User: The target is a DUF3892 domain-containing protein from Alcaligenes.

Target sequence: MAVSHHMPNDEGPNKNFMRWQMIEVAYVTKDMRRDPYERITHLGGAGWQRSQPDVVQQIEQGQEDYYILLDGIPAKLIVALSRFGAKYLKTELEVEEPHILLSLPSQAG

Starting nanobody, numbered sequentially along the chain: QLQLVESGGGLVQAGGSMRLSCAASRNVKLFLMGWHRQAPGKQRELVAKILNTYPEYADSVKGRFTISRDNTKNTVYLQMNSLKVEDTAVYYCAAFDLSRNVEYWGQGTQVTVSS

Computed backbone of the complex, before any changes:
């Protein structure tokens, strides 16, 4: 049995070596009081959860790459800049507002 | 199953250019595609990867190498410019089906950069 599911790590490896594997995001937690560009508070998947700012940092530092599966079709997460200058996450499929990411289930508990 | 066949390697002088091709036996539009390389006595390292239309590169090749794909030909390319002796390696094409967590590898093609 190969157990090679890749999970993010706060201490992340040195970015001198780019990673081949990508991390699947299966759910997002949301604060519905926030502007859609900042509404996602955390992202998560099997055995992991991480704040949106930490995921942004990992992507920008080249430490990890993230994707979602939309009906079996992968879409990469990218960092975008809102009209207010805040960094946020969207998929490569959205023009601006991260409506696909916002449509992911929330984690119960 | 998926078969990947690399071509385009060979001998090139430092400062030169070379394009590698990776022909896939079927459609790989939805796959994560990548080029890895392994120099003698060193670990295999990822050089470039592309998901859909979004490429990423190792720092050592940024600005010199370009990964691209032509889905009508089921082919992925690595354009290598400003080649250096340290780029000498066997280059491998890889495909990763993210939905099934399955990866496939080509046989590799030798790139030798002479000074």
């Amino acid at each position: 049995m190969a157990v090679s599911h890749h999970m993010p790590n706060d201490e992340g490896p040195n970015k001198n070596f780019m990673r081949w594997q990508m991390i699947e995001v299966a759910y997002v937690t949301k604060d519905m009081r926030r502007d859609p560009y900042e509404r996602i508070t955390h992202l998560g998947g099997a055995g992991w959860q991480r704040s949106q700012p930490d995921v942004v940092q990992q992507i920008e530092q080249g430490q990890e790459d993230y994707y979602i599966l939309l009906d079996g079709i992968p879409a990469k997460l990218i960092v975008a800049l809102s009209r207010f200058g805040a960094k946020y996450l969207k998929t490569e499929l959205e023009v601006e507002e991260p409506h696909i990411l916002l449509s992911l289930p929330s984690q119960a508990g | 199953q998926l078969q990947l066949v690399e071509s385009g390697g060979g001998l090139v002088q430092a400062g030169g250019s070379m394009r590698l091709s990776c022909a896939a036996s079927r459609n790989v539009k939805l796959f994560l595609m990548g080029w890895h390389r392994q120099a003698p006595g060193k670990q295999r390292e990822l050089v470039a990867k592309i998901l859909n239309t979004y490429p990423e590169y190792a720092d050592s090749v940024k600005g010199r190498f370009t990964i691209s794909r032509d889905n009508t030909k089921n082919t992925v390319y690595l354009q290598m410019n400003s080649l250096k002796v340290e780029d000498t390696a066997v280059y491998y094409c890889a495909a990763f089906d993210l939905s099934r967590n399955v990866e496939y590898w080509g046989q590799g093609t030798q790139v030798t950069v002479s000074s």

Reply: Every structure and binding outcome here is predicted, and none is measured.

User: Could you help me understand how L32V affects the binder's recognition of the target?

Reply: Recognition is predicted to suffer, so the starting design remains the baseline. Leu32 in CDR1 rests against target Trp20 and Met22, while valine reaches only Trp20. The shorter side chain probably leaves this hydrophobic patch underfilled.

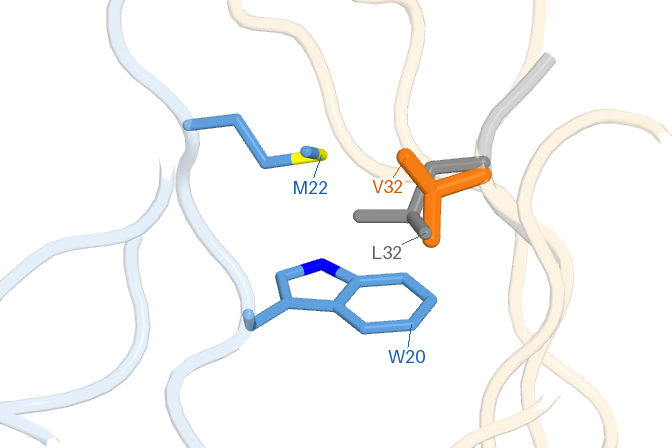
L32V beside target Trp20 and Met22, with the old binder overlaid on the new pose, the old side chain gray, the new one orange and target residues blue. Only one of the repeated predictions is pictured each time, with dashes for its possible hydrogen bonds; the text follows the consensus of the predictions, so the two can differ.

User: Would F96R hurt how the binder sticks to the target?

Reply: No, it's predicted to help, and this variant becomes the baseline. Phe96 in CDR3 lies against target Trp20, whereas arginine hydrogen-bonds to neighbouring Gln21. Binder Glu103 also gains packing against Trp20. Either new contact could contribute.

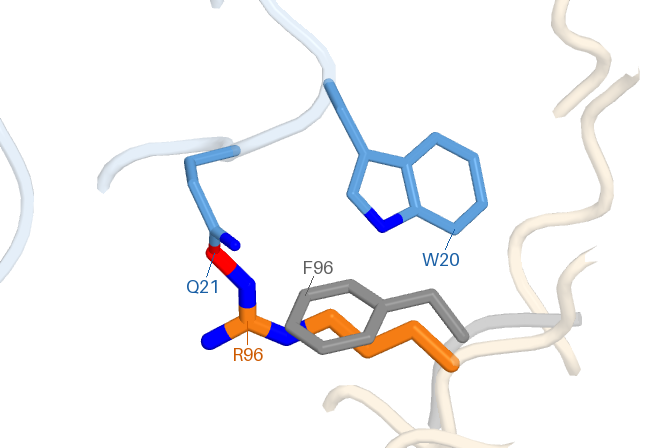
F96R with target Trp20 and Gln21.

User: Rate E103W as positive, negative or null for affinity.

Reply: Strongly negative in the prediction, so Glu103 stays. This CDR3 glutamate hydrogen-bonds to target Trp20 and packs against it. With tryptophan, the binder cannot be placed reliably, perhaps because the large ring neither fits nor accepts that hydrogen bond.

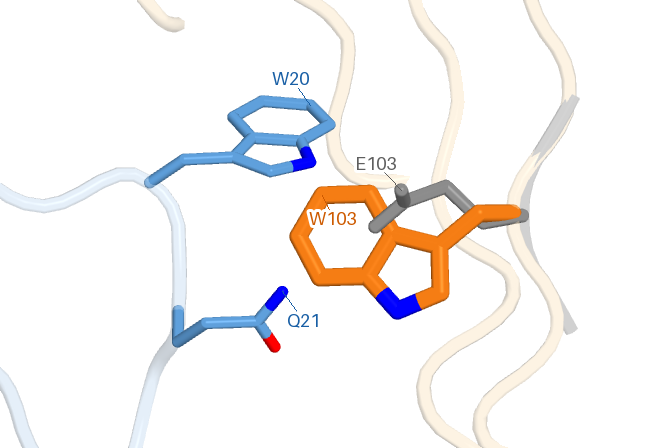
E103W overlaid on the earlier pose, with target Trp20 and Gln21.

User: What do N52D, Y54L, S99G and E103S together do to recognition?

Reply: Predicted recognition suffers, and the baseline holds. Asn52 in CDR2 hydrogen-bonds to the target's Pro74 backbone and Glu92. Aspartate loses both bonds and puts a negative charge beside that glutamate. Binder Ser99 contacts target Leu69 and Gly72, but glycine only grazes Leu69. Binder Leu54 still meets Glu92, and Ser103 keeps the hydrogen bond to target Trp20. Charge repulsion is a plausible cost, but no mutation is isolated.

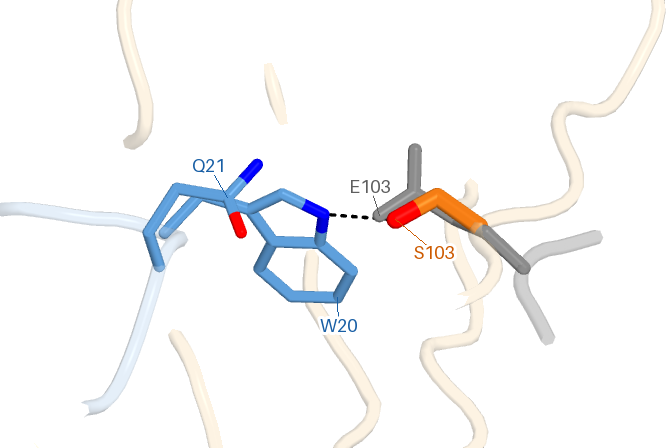
E103S with target Trp20 and Gln21.

User: Would Y54H hurt binding?

Reply: No, the prediction shows no real effect, so Tyr54 stays. Both rings lie against target Glu92 from CDR2, and histidine adds a hydrogen bond to it. That bond may do little more than replace one with water.

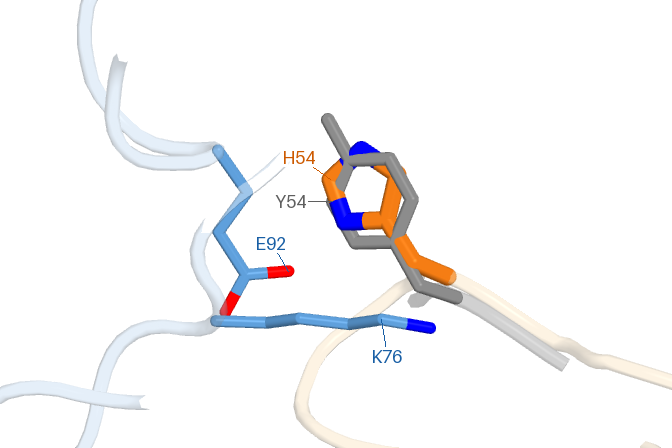
Y54H with target Lys76 and Glu92.

User: Is L32K positive, negative or null for affinity?

Reply: Negative, by prediction, and Leu32 is kept. Lysine retains leucine's contacts with target Trp20 and Met22 and adds a hydrogen bond to the Trp20 backbone. Putting a charge in this hydrophobic patch probably costs more than the bond returns.

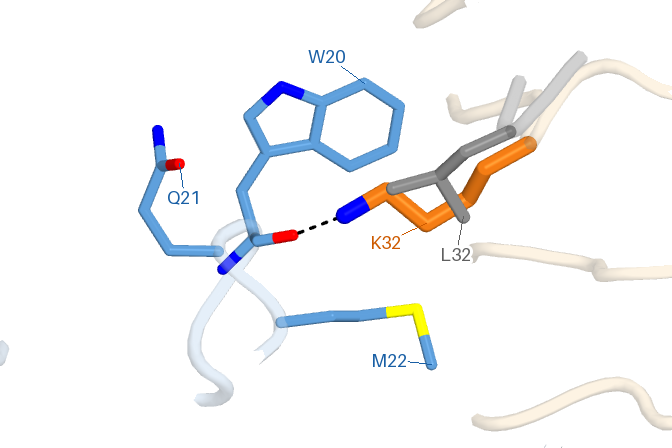
L32K with target Trp20, Gln21 and Met22.

User: I wonder how K49I affects recognition.

Reply: It is expected to suffer, so Lys49 stays. This CDR2 lysine forms a salt bridge with target Asp65, hydrogen-bonds to the Arg19 backbone and leans on Trp20. Isoleucine touches target Met18 and Trp20 but can make neither polar interaction, which likely explains the decline. Nearby contacts also rearrange, with binder Leu32 and Leu51 both losing target Met22.

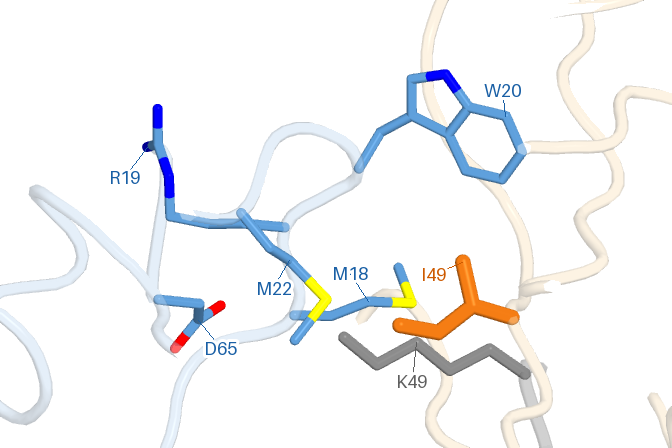
K49I with target Met18, Arg19, Trp20 and Asp65.

User: Would combining K29I, N52T, N101G and E103T hurt binding?

Reply: No, it's predicted to help, and all four enter the baseline. Like asparagine, binder Thr52 hydrogen-bonds to the target's Pro74 backbone, and it now engages Glu92 through its own backbone. Beside it, Thr53 gains hydrogen bonds to Glu92, and Leu51 reaches target Ala75. Binder Thr103 preserves the bond and packing with target Trp20, while positions 29 and 101 make no lasting contact before or after.

Binder Arg96 loses its bond to target Gln21, and Leu98 loses target Pro74. The closer fit of CDR2 may outweigh these losses, though this variant alone cannot assign credit.

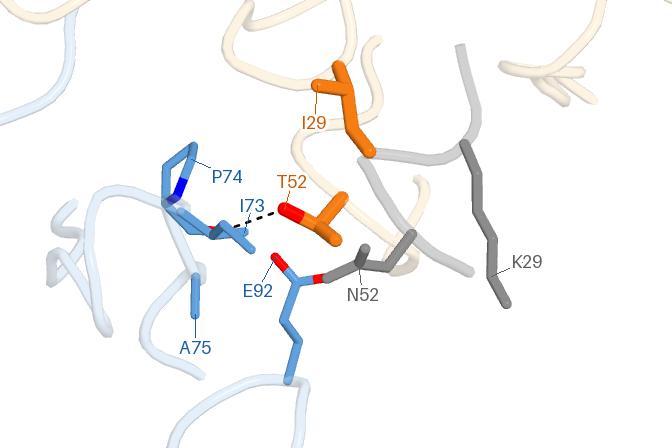
N52T and K29I with target Ile73, Pro74, Ala75 and Glu92.

User: Rate L32F, T52S, R96W and T103D together for affinity.

Reply: Strongly negative, as modelled, so none is kept. The binder shifts on the target. Its Phe32 still meets target Trp20 and Met22, and its Trp96 adds target Val3 to Trp20 and Gln21. However, binder Ser52 loses the hydrogen bonds to target Pro74 and Glu92, and Asp103 leaves Trp20 and merely brushes target Ser4. The larger rings may push the binder out of position, but the causes cannot be separated.

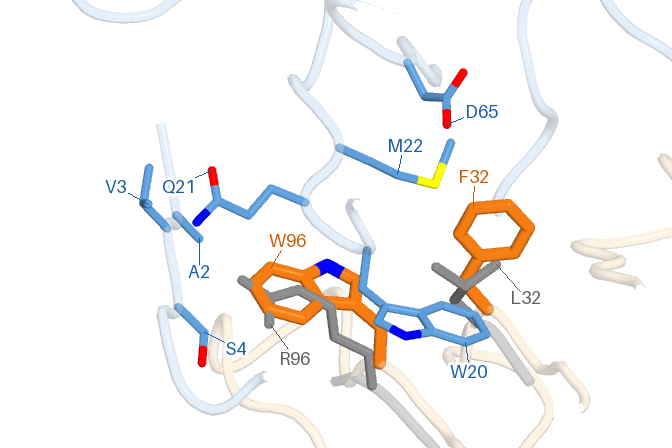
R96W and L32F with target Val3, Trp20, Gln21 and Met22.

User: How does V28I affect recognition?

Reply: Predicted recognition looks essentially the same, and Val28 stays. Neither side chain at this CDR1 position makes a consistent contact with the target, which fits the lack of effect.

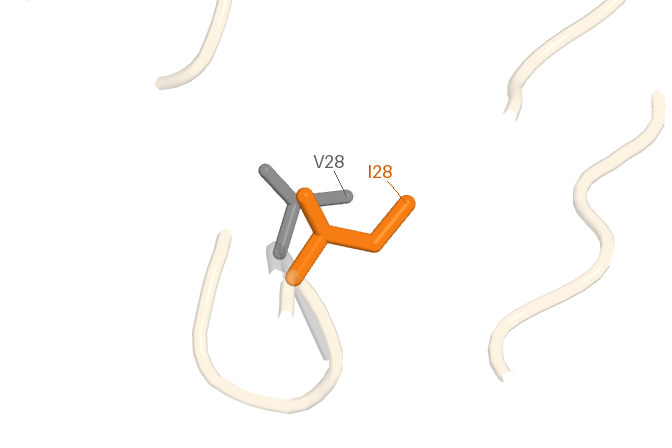
V28I, with no target residue near enough to show.

User: Would L32S, T53H, E56M and A94I together hurt binding?

Reply: Yes, they're predicted to hurt badly, and the baseline stands. The variant has no reliable bound arrangement, so only the old contacts offer clues. Binder Leu32 and Ala94 both touch target Trp20, Thr53 hydrogen-bonds to target Glu92, and Glu56 forms a salt bridge with target Lys76. Disturbing these together may be too much, but no single mutation can be blamed.

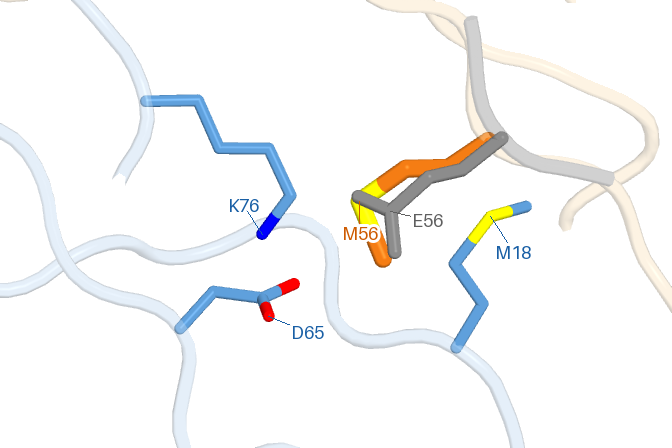
E56M overlaid on the earlier pose, with target Met18, Asp65 and Lys76.

User: Rate L51I as positive, negative or null for affinity.

Reply: Negative, according to the prediction, so Leu51 stays. This CDR2 leucine nestles among target Met22, Pro74, Ala75 and Lys76. Isoleucine trades Ala75 for target Tyr67, and binder Thr52 loses its backbone bond to target Glu92. Branching closer to the backbone may suit this spot less well.

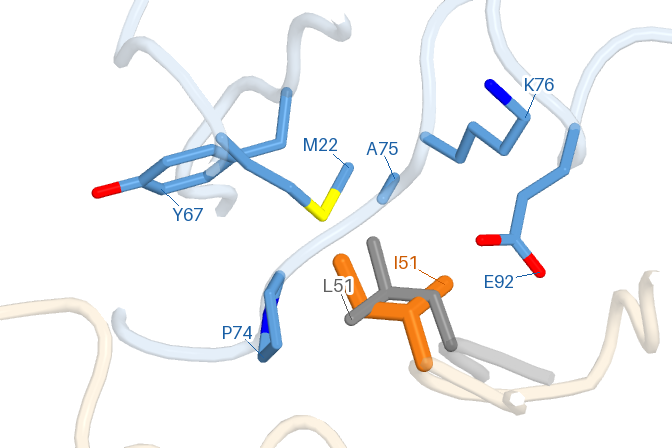
L51I with target Met22, Tyr67, Pro74, Ala75 and Lys76.

User: Could you explain the effect of T103E on recognition?

Reply: Recognition is predicted to suffer, so Thr103 stays. Both residues hydrogen-bond to target Trp20, but here glutamate loses the packing against it, even as binder Arg96 regains its bond to target Gln21. This reversal isolates a benefit of threonine, plausibly a compact shape that bonds and packs at once.

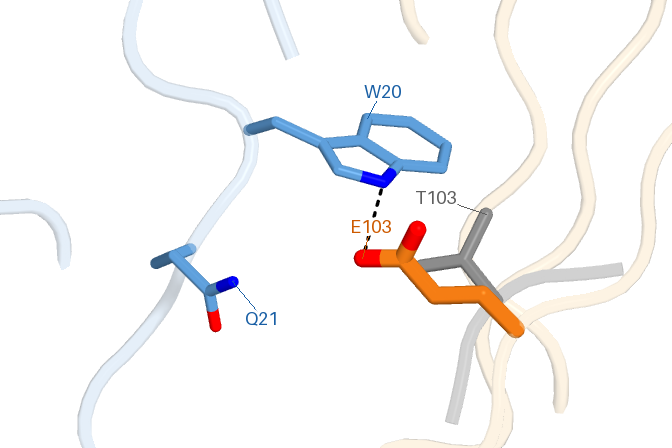
T103E with target Trp20 and Gln21, the old binder overlaid on the new pose.

User: Would R96L hurt how the binder sticks?

Reply: No, it's expected to help, and Leu96 joins the baseline. Arginine in this background lies against target Trp20 and Gln21 without a hydrogen bond. Leucine covers the same residues, probably at less cost because it has no charge to pull out of water. Binder Leu98 also regains target Pro74, although Thr52 loses its backbone bond to target Glu92.

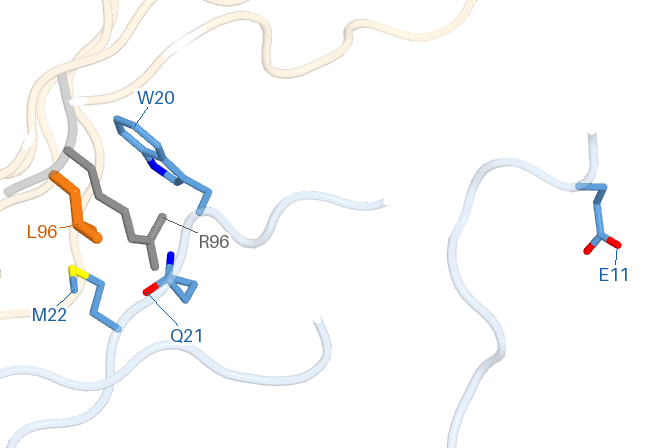
R96L with target Glu11, Trp20, Gln21 and Met22.

User: Is L32W positive, negative or null for affinity?

Reply: The prediction is strongly negative, and Leu32 stays. Tryptophan keeps target Trp20 and Met22 and extends to Asp65. Meanwhile, binder Tyr54 loses target Lys76, and Leu98 loses its backbone bond to target Tyr67. The bulky ring may wedge the surfaces apart.

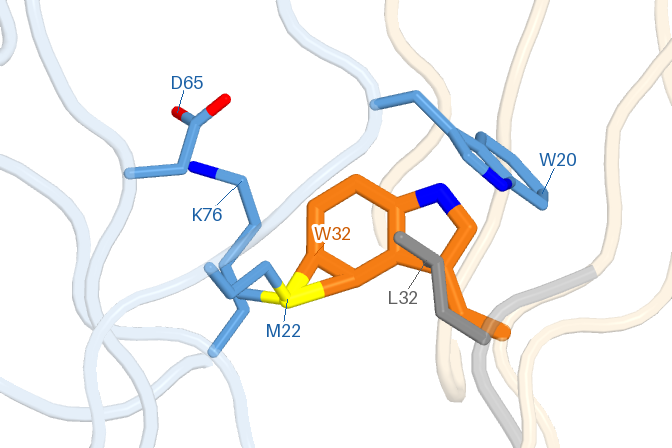
L32W with target Trp20, Met22, Asp65 and Lys76.

User: What does E56W do to recognition?

Reply: Modelled recognition suffers, so Glu56 stays. This CDR2 glutamate packs against target Lys76 and forms a salt bridge with it, despite the like charge of target Asp65 nearby. Tryptophan lies against target Arg19 instead. The salt bridge seems worth more than relief from that repulsion.

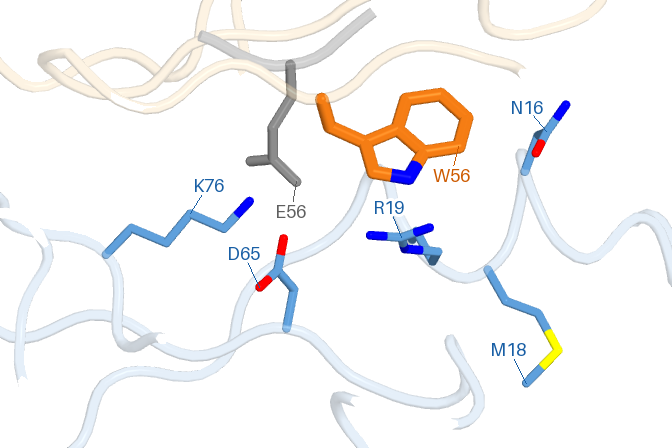
E56W with target Arg19, Asp65 and Lys76.

User: Which design comes out best, and what does this target want from a binder?

Reply: The best carries K29I, N52T, F96L, N101G and E103T. It is predicted to bind far better than the start, with a confidently modelled interface.

Its sequence: QLQLVESGGGLVQAGGSMRLSCAASRNVILFLMGWHRQAPGKQRELVAKILTTYPEYADSVKGRFTISRDNTKNTVYLQMNSLKVEDTAVYYCAALDLSRGVTYWGQGTQVTVSS

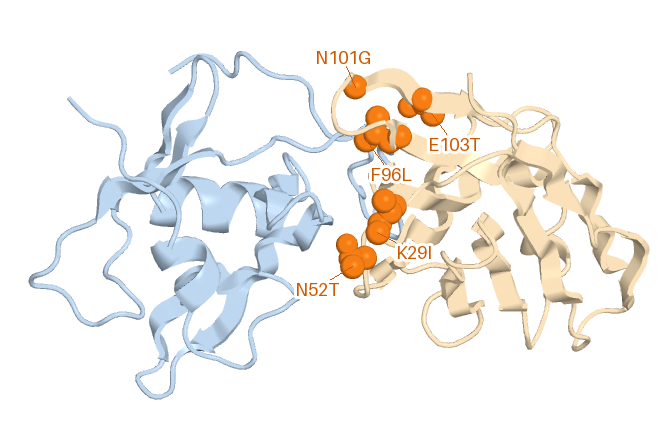
The final complex, with the target pale blue, the binder pale orange and the side chains that differ from the start as orange spheres.

The predictions favor a close fit around target Trp20, supplied by binder Leu32, Ala94, Leu96 and Thr103 along with framework His36 and Leu46. At position 32, leucine does better than smaller valine, charged lysine and especially bulky tryptophan. Position 96 does best with leucine, and 103 with threonine, which both packs and hydrogen-bonds. Nearby, binder Leu51 and Leu98 cover target Met22 and Pro74, and even isoleucine is a poorer fit at 51.

Around that core, the predictions favor matched polar partners: binder Lys49 with target Asp65, Glu56 with target Lys76, Thr52 with the target's Pro74 backbone, and Thr53 with target Glu92. Binder position 54 accepts tyrosine or histidine. They disfavor tryptophan at 32 or 103, trading either salt bridge for hydrophobic contact and, less certainly, a negative charge at 52.